Client: I have a nanobody and its target, a DUF5082 domain-containing protein from Halobacillus.

Target: MSLLLSILKQDRYQKERELAELQDCQRELANLQDELIQQQSRVGEPELSPNTWHGARANEFNGSREDMTDAYRDISKTQMNRAQDEVEQKIGQIRQQLGYLGHQIAAERRRMEEEEEGA

Starting design: QVQLQESGGGLVQPGGSLRLSCAASGDISSIYSRGWYRQSPGKQRELVATILSSGIAGHVYSVKGRFTISRENAKNAWYLQMNSLKPEDTGVYYCHAAVRGRPDSWGQGTQVTVSS

Folding the sequences together gives this model.
């Protein structure tokens, strides 16, 4: 086996492992996002009744809960979506690189066969 | 198109060291493998070492542990550090690039002579 073919196959193996790790990461991010969304409903509960809470204290509590709910939503929707998009982009890049490596490996095998036949 | 220029060859005594350099210009984005070949007197040109764009490198058994290929992306260059040189390492060394969809690119060659 030629040295070039050997290291091309090694590169493919490493990228296949990296792809599997990124796919695991993608699943874990989706699970974490689902968990954060479920906790968002708990952060927003209980809703304060006007009859139970009166005046400035009730308004202050509702304002603080709304701020916490907005911050939680940002983490669960915006920041987690951004992380998932980055992982998906890297997965796409590796799949493209695996395609290129497949072509390069096939080309090197043909070159070796042509040299063997011409010898 | 890719153009390659070697430097760093010369005359050394057995056990000595040399560092070969290859500078690339042109459409370097199409290169997927960079390497060094050598041609000893009376023999065919043979691969010595190669390095992929990923950084994975390989060396033939006869130079393993003595020669090291490396690359410097910022300068579009790759190198062959040759230590513990032996008389059988004597030959013309060519830098080489495998180019996607095009013929391979070769340098002009640099002479390495290891002699007492």
């Amino acid at each position: 086996m030629s040295l070039l073919l050997s290291i091309l196959k090694q590169d493919r193996y490493q990228k296949e492992r990296e792809l599997a790790e990124l796919q695991d990461c993608q699943r874990e991010l989706a699970n974490l996002q689902d968990e954060l969304i479920q906790q968002q409903s708990r952060v927003g509960e209980p809703e304060l009744s006007p009859n139970t809470w009166h005046g400035a204290r009730a308004n202050e509590f509702n304002g603080s809960r709304e701020d916490m709910t907005d911050a939680y939503r940002d983490i669960s929707k915006t920041q987690m979506n951004r992380a998932q998009d980055e992982v998906e982009q890297k997965i796409g890049q590796i799949r493209q690189q695996l395609g290129y490596l497949g072509h390069q490996i096939a080309a090197e095998r043909r070159r070796m066969e042509e040299e063997e036949e011409g010898a | 198109q890719v153009q390659l220029q070697e430097s760093g060859g010369g005359l050394v005594q057995p056990g000595g060291s040399l560092r070969l350099s290859c500078a690339a210009s042109g459409d370097i984005s199409s290169i997927y493998s960079r390497g060094w070949y050598r041609q000893s007197p009376g023999k065919q040109r043979e691969l010595v070492a190669t390095i992929l764009s990923s950084g994975i490198a390989g060396h033939v058994y006869s130079v393993k542990g003595r020669f090291t290929i490396s690359r410097e992306n910022a300068k579009n260059a790759w190198y062959l550090q040759m230590n513990s040189l032996k008389p059988e390492d004597t030959g013309v060394y060519y830098c080489h690039a495998a180019v996607r969809g095009r013929p391979d690119s070769w340098g002009q060659g640099t002479q390495v002579t290891v002699s007492s």

How does the nanobody sit?

Consultant: The prediction cannot place it reliably. Every structure and outcome here is computed, with no assay behind it. Numbering runs sequentially along each chain, without an antibody scheme.

Client: The binder's Tyr32 in CDR1 and Ser54 in CDR2 have no known partners, then. How would Y32L/S54M change the interaction?

Consultant: It is predicted to weaken it. This design also lacks a clear position, so contacts offer no explanation.

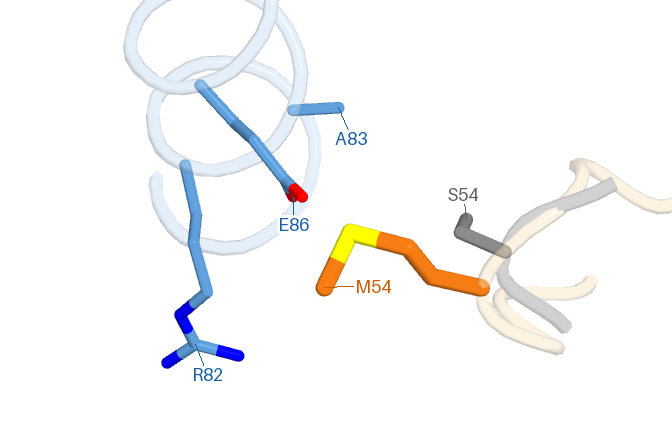
S54M near target Arg82, Ala83 and Glu86, with the old binder overlaid on the new pose, the old side chain gray, the new orange and target residues blue. Dashes in these pictures mark polar contacts in a single prediction; some don't hold up in repeat predictions, and the text doesn't count them.

Client: Arg100 in the binder's CDR3 is likewise unplaced. Would you expect R100M to help engagement?

Consultant: Yes, it is predicted to help, and this design becomes the incumbent, our best so far. A pose emerges with Met100 against target His103 and Gln104. An uncharged side chain may be easier to bury there.

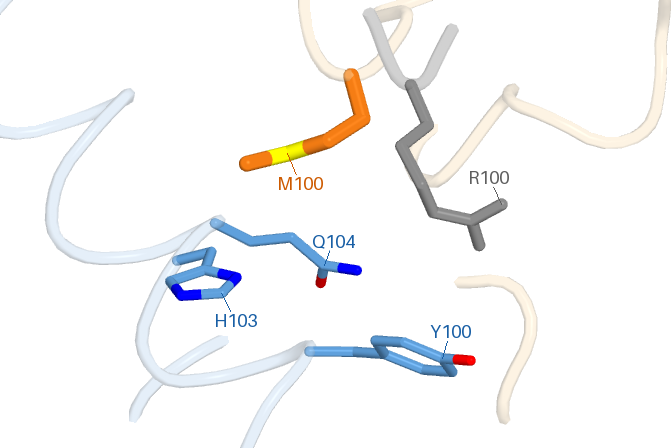
R100M with target Tyr100, His103 and Gln104.

Client: Binder Ser33 in CDR1 rests against target Leu4. Is S33E expected to enhance or reduce affinity?

Consultant: Expected to reduce it sharply. The pose becomes uncertain, plausibly because a charge is costly beside a hydrophobic leucine.

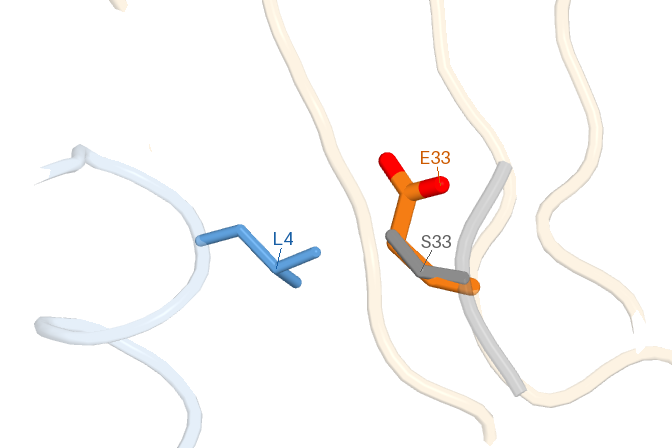
S33E with target Leu4.

Client: Binder Tyr32 contacts target Gln104, while Leu52 in CDR2 meets target Ile7, Leu8 and Asp11. Does Y32F/L52R bind more tightly or more loosely?

Consultant: Far more loosely, by prediction, with no dependable pose. Arginine may suit that largely hydrophobic patch poorly despite Asp11, but the two substitutions cannot be separated.

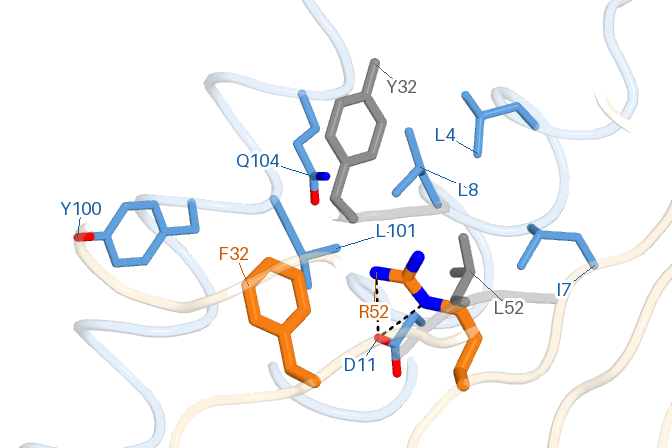
Y32F/L52R with target residues including Ile7, Leu8, Asp11 and Gln104.

Client: Take Ser33, on target Leu4, and Leu52, on target Ile7, Leu8 and Asp11. Does S33I/L52M retain, exceed or fall short of the incumbent's binding?

Consultant: Its predicted binding far exceeds it, so both substitutions stay. The pose shifts: Ile33 grazes target Leu8 and Tyr100, and Met52 lies against Ile7 and Asp11. Binder Tyr32 leaves Gln104, contacts Gln97, and both presses against and hydrogen-bonds to Asp11. Binder Thr50 loses target Leu3, and Met100 loses His103. The reseated tyrosine may explain the gain, though neither substitution can be credited alone.

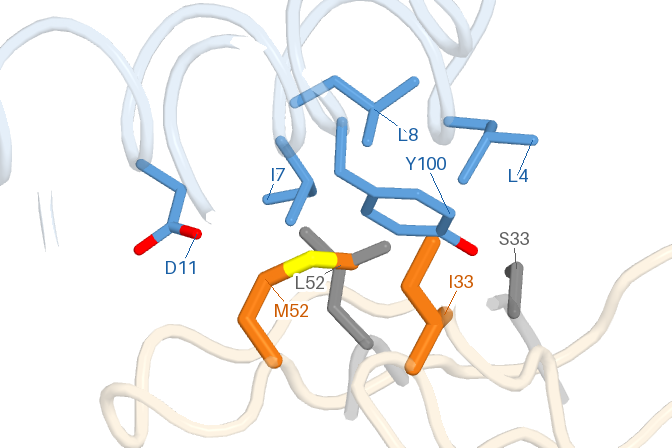
S33I/L52M with target Leu4, Ile7, Leu8, Asp11 and Tyr100.

Client: Besides bonding to Asp11, Tyr32 now nestles against target Gln97, Tyr100 and Leu101. What would you expect from Y32R?

Consultant: Expect much weaker binding. Arg32 keeps only target Tyr100, which binder Ile33 also engages. Arginine could in principle pair with Asp11, but does not here, and probably cannot fill the ring's space.

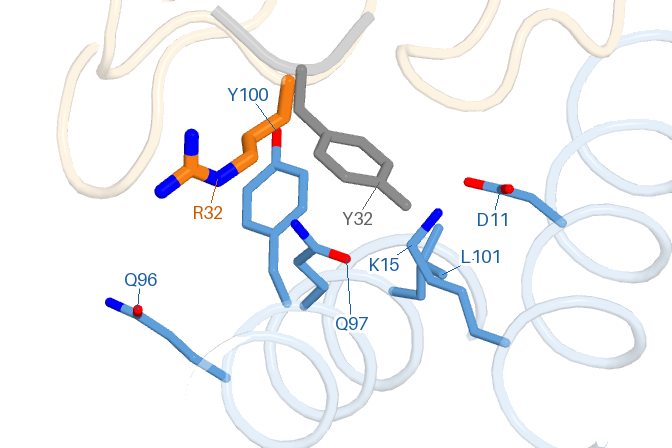
Y32R with target Asp11, Gln97, Tyr100 and Leu101.

Client: Binder Val99 in CDR3 just brushes target Tyr100. How would V99S change the interaction?

Consultant: It is predicted to strengthen it, giving a new incumbent. Ser99 is equally peripheral, but binder Ile33 settles against target Tyr100 and Met100 reaches Gln97. A smaller residue may let the loops seat better.

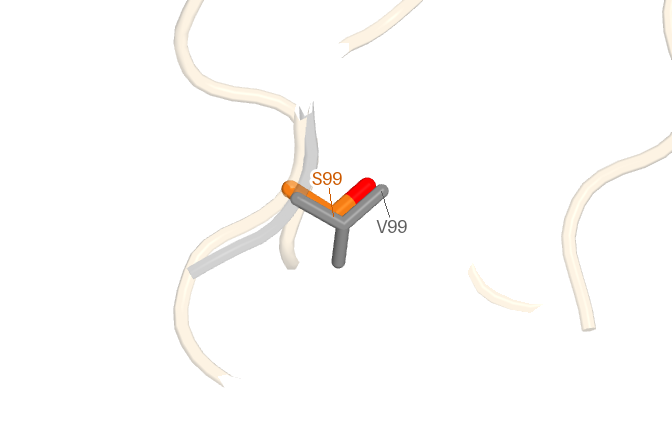
V99S, with no target residue close enough to draw.

Client: Tyr32 holds target Asp11, Gln97, Tyr100 and Leu101, and binder Met100 touches Gln96, Gln97 and Tyr100. Would Y32F/M100W help engagement?

Consultant: No, it should hinder it severely, and the modelled placement becomes unreliable. The missing hydroxyl, tryptophan's bulk or both could be responsible.

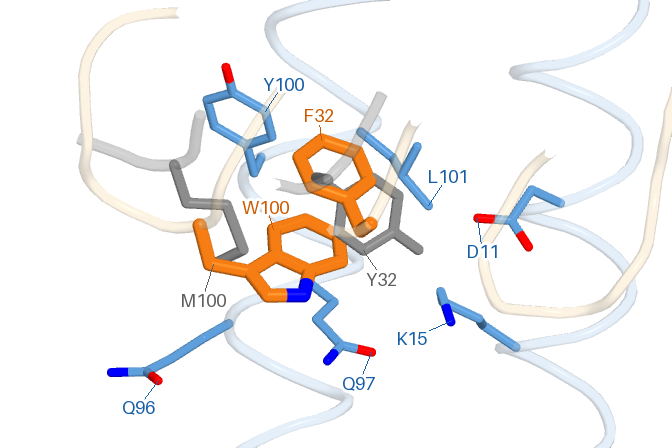
Y32F/M100W with target Asp11, Gln96, Gln97, Tyr100 and Leu101.

Client: Binder Ile28 in CDR1 has no lasting target contact. Is I28V expected to enhance or reduce affinity?

Consultant: Expected to do neither, so the incumbent stands. Val28 makes no steady contact either, which probably explains the indifference.

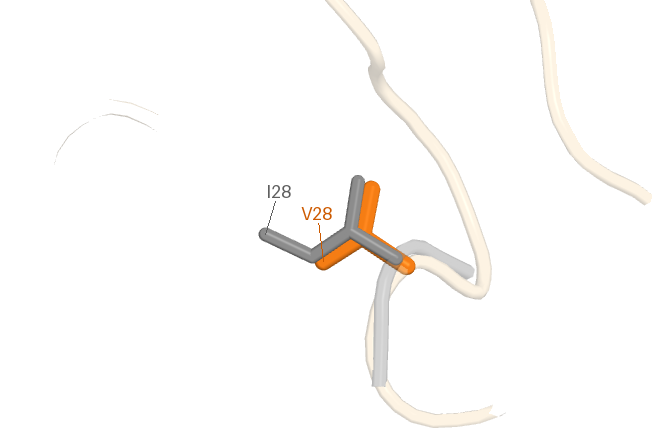
I28V, with no target residue within drawing range.

Client: Back to Tyr32, bonded to Asp11 and flanked by target Gln97, Tyr100 and Leu101. Does Y32F alone bind more tightly or more loosely?

Consultant: Much more loosely, the prediction says. Phe32 merely skims target Tyr100, while binder Ile33 loses that residue and framework Val60 loses target Leu3. Only a hydroxyl is removed, suggesting that its bond to Asp11 anchors the ring. This substitution could also account for the Y32F/M100W result, leaving tryptophan's effect unknown.

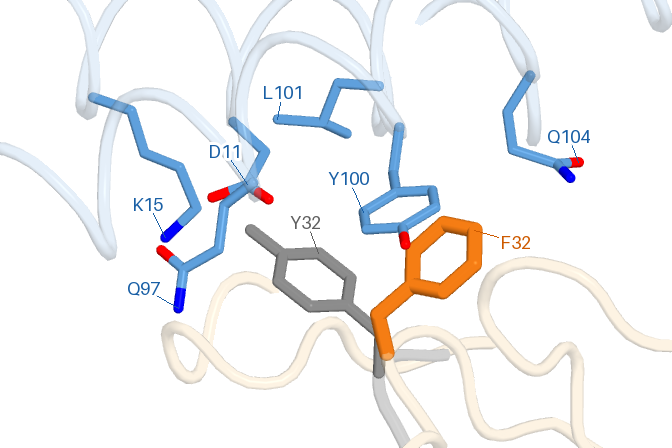
Y32F with target Asp11, Gln97, Tyr100 and Leu101.

Client: Binder Ile33 leans on target Tyr100. Does I33L retain, exceed or fall short of the incumbent's binding?

Consultant: It falls far short in the prediction. Leu33 only grazes target Leu4 and Leu8, and binder Tyr32 loses Gln97 and Asp11, hydrogen bond included. Leucine is the same size but branches further from the backbone, so shape seems to matter for holding the neighboring tyrosine.

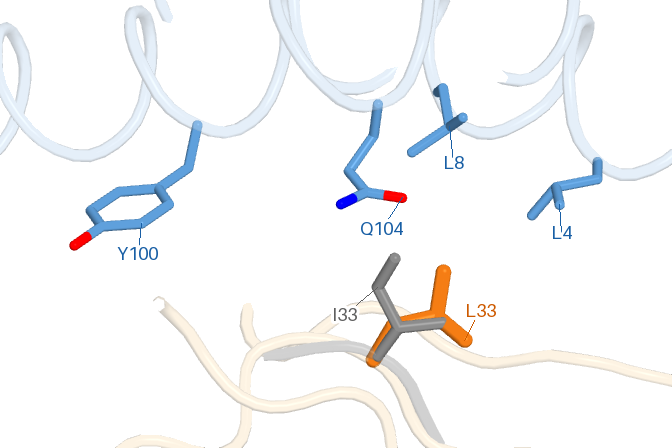
I33L with target Leu4, Leu8, Tyr100 and Gln104.

Client: Binder Thr50 in CDR2 sits against target Ile7. What would you expect from T50I?

Consultant: Expect roughly unchanged binding, so Thr50 stays. Ile50 keeps Ile7 and adds target Leu3. This hydrophobic patch apparently accepts either branched residue without rewarding the extra contact.

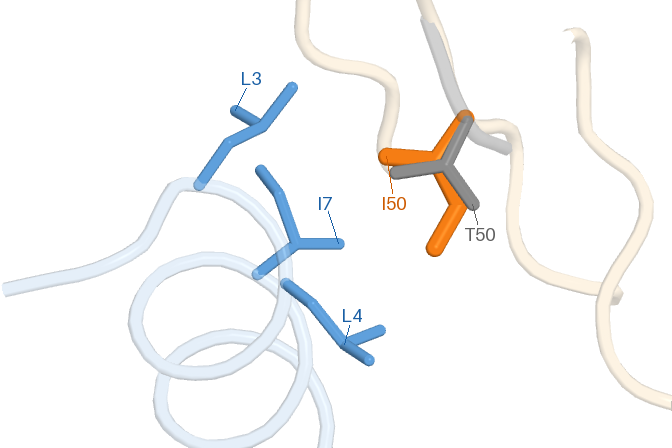
T50I with target Leu3, Leu4 and Ile7.

Client: Binder Ser54 also hydrogen-bonds to target Asp11. How would S54N change the interaction?

Consultant: It is predicted to weaken it greatly. Asn54 bonds to both Asp11 and target Gln14, yet binder Ile33 loses target Tyr100. Accommodating the larger amide may pull the binder out of register.

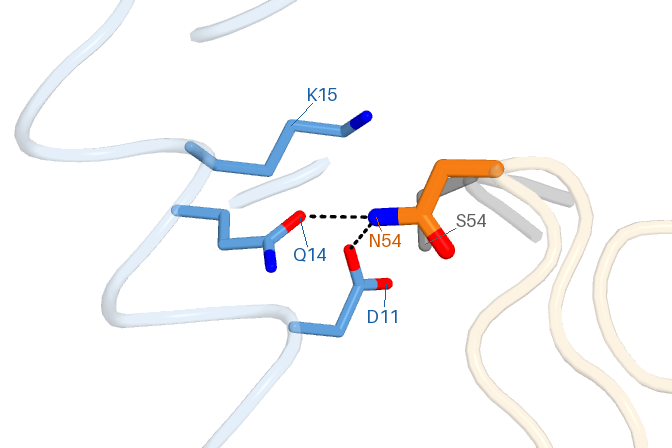
S54N with target Asp11, Gln14 and Lys15.

Client: Binder His59 in CDR2 lightly touches target Leu3, as Ser99 does target Tyr100. Would H59F/S99L help engagement?

Consultant: No, it should hinder it. The new residues touch the same partners just as lightly, while binder Ile33 loses target Tyr100 and Val60 loses Leu3. That fits a preference for a small residue at 99, though Phe59 may contribute.

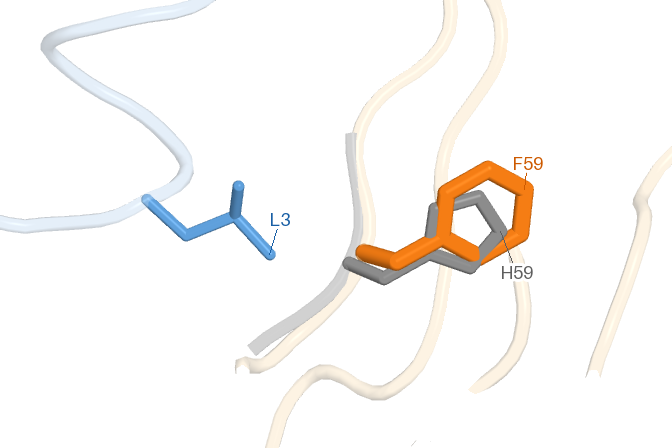
H59F with target Leu3.

Client: Binder Ile56 in CDR2 spans target Ile7, Gln10, Asp11 and Gln14. Is I56V expected to enhance or reduce affinity?

Consultant: Expected to do neither, and Ile56 remains. Val56 keeps Gln10 and Asp11 but not the others, and binder Val60 loses target Leu3. Those lost contacts seem dispensable here.

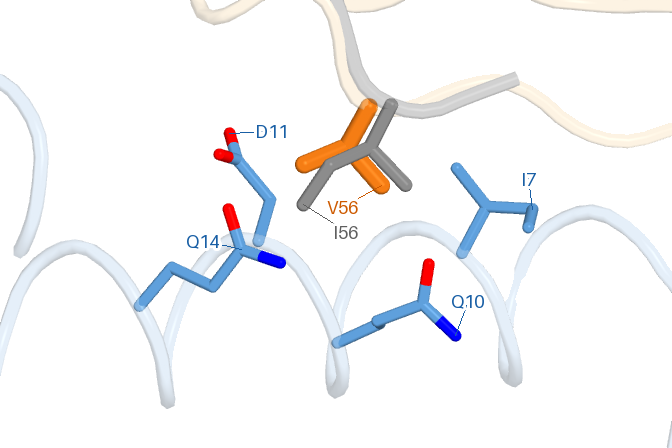
I56V with target Ile7, Gln10, Asp11 and Gln14.

Client: Binder Met100 lies across target Gln96, Gln97 and Tyr100. Does M100I bind more tightly or more loosely?

Consultant: Neither; it is predicted to bind about as well, so methionine stays. Ile100 retains Gln96 and Tyr100, suggesting that a medium-sized hydrophobic side chain suffices.

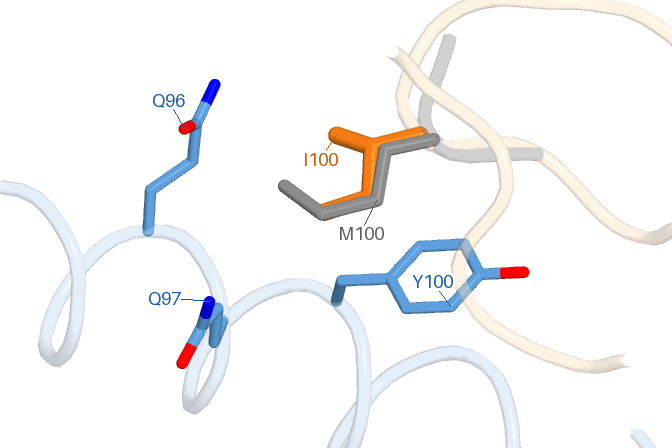
M100I with target Gln96, Gln97 and Tyr100.

Client: Consider Ile33 again, against target Tyr100. Does I33V retain, exceed or fall short of the incumbent's binding?

Consultant: It is computed to fall far short. Val33 makes no persistent contact, binder Tyr32 no longer presses against Asp11, and Met100 loses Gln97. Valine shares isoleucine's branching but is a carbon shorter, so reach appears to matter too.

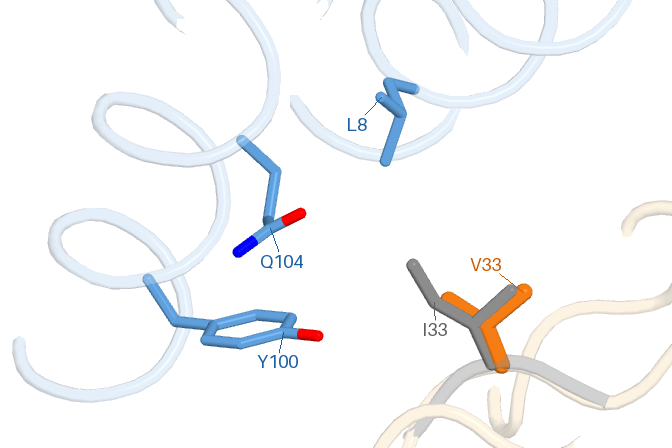
I33V with target Leu8, Tyr100 and Gln104.

Client: Which design is best overall?

Consultant: The one carrying S33I/L52M/V99S/R100M. It is predicted to bind far better than the start, with moderate confidence in its interface.

Final design: QVQLQESGGGLVQPGGSLRLSCAASGDISSIYIRGWYRQSPGKQRELVATIMSSGIAGHVYSVKGRFTISRENAKNAWYLQMNSLKPEDTGVYYCHAASMGRPDSWGQGTQVTVSS

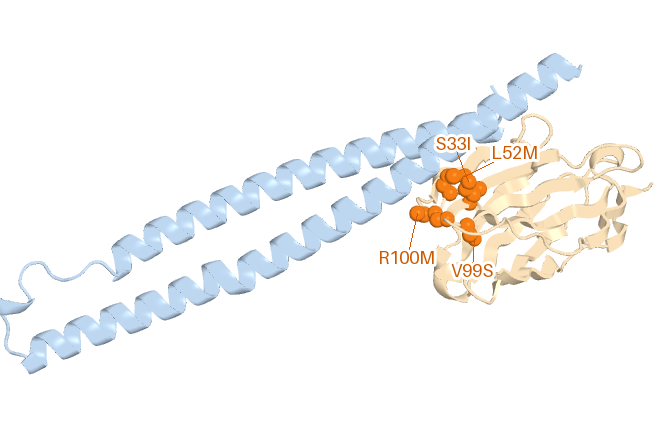
The final complex, target pale blue and binder pale orange, with side chains that differ from the start as orange spheres.

Client: What does this target want from a binder?

Consultant: The predictions favor covering two helical stretches of the target, Leu3 to Gln14 and Gln96 to Leu101. Binder Tyr32 bridges them, with its hydroxyl on Asp11 and its ring against Gln97, Tyr100 and Leu101. Beside it, position 33 favors isoleucine against target Tyr100, and position 54 a small serine bonded to Asp11.

Around that core, binder Met52 covers Ile7 and Asp11, and framework Leu47 and Val60 cover Leu3, with Leu47 also on Leu4. Position 100 favors methionine or isoleucine, and 99 does best with serine. Position 50 accepts threonine or isoleucine, and 56 isoleucine or valine.

The predictions argue against phenylalanine or arginine at 32, glutamate, leucine or valine at 33, and asparagine at 54. They favor preserving the fit of Tyr32 and Ile33 over adding contacts elsewhere.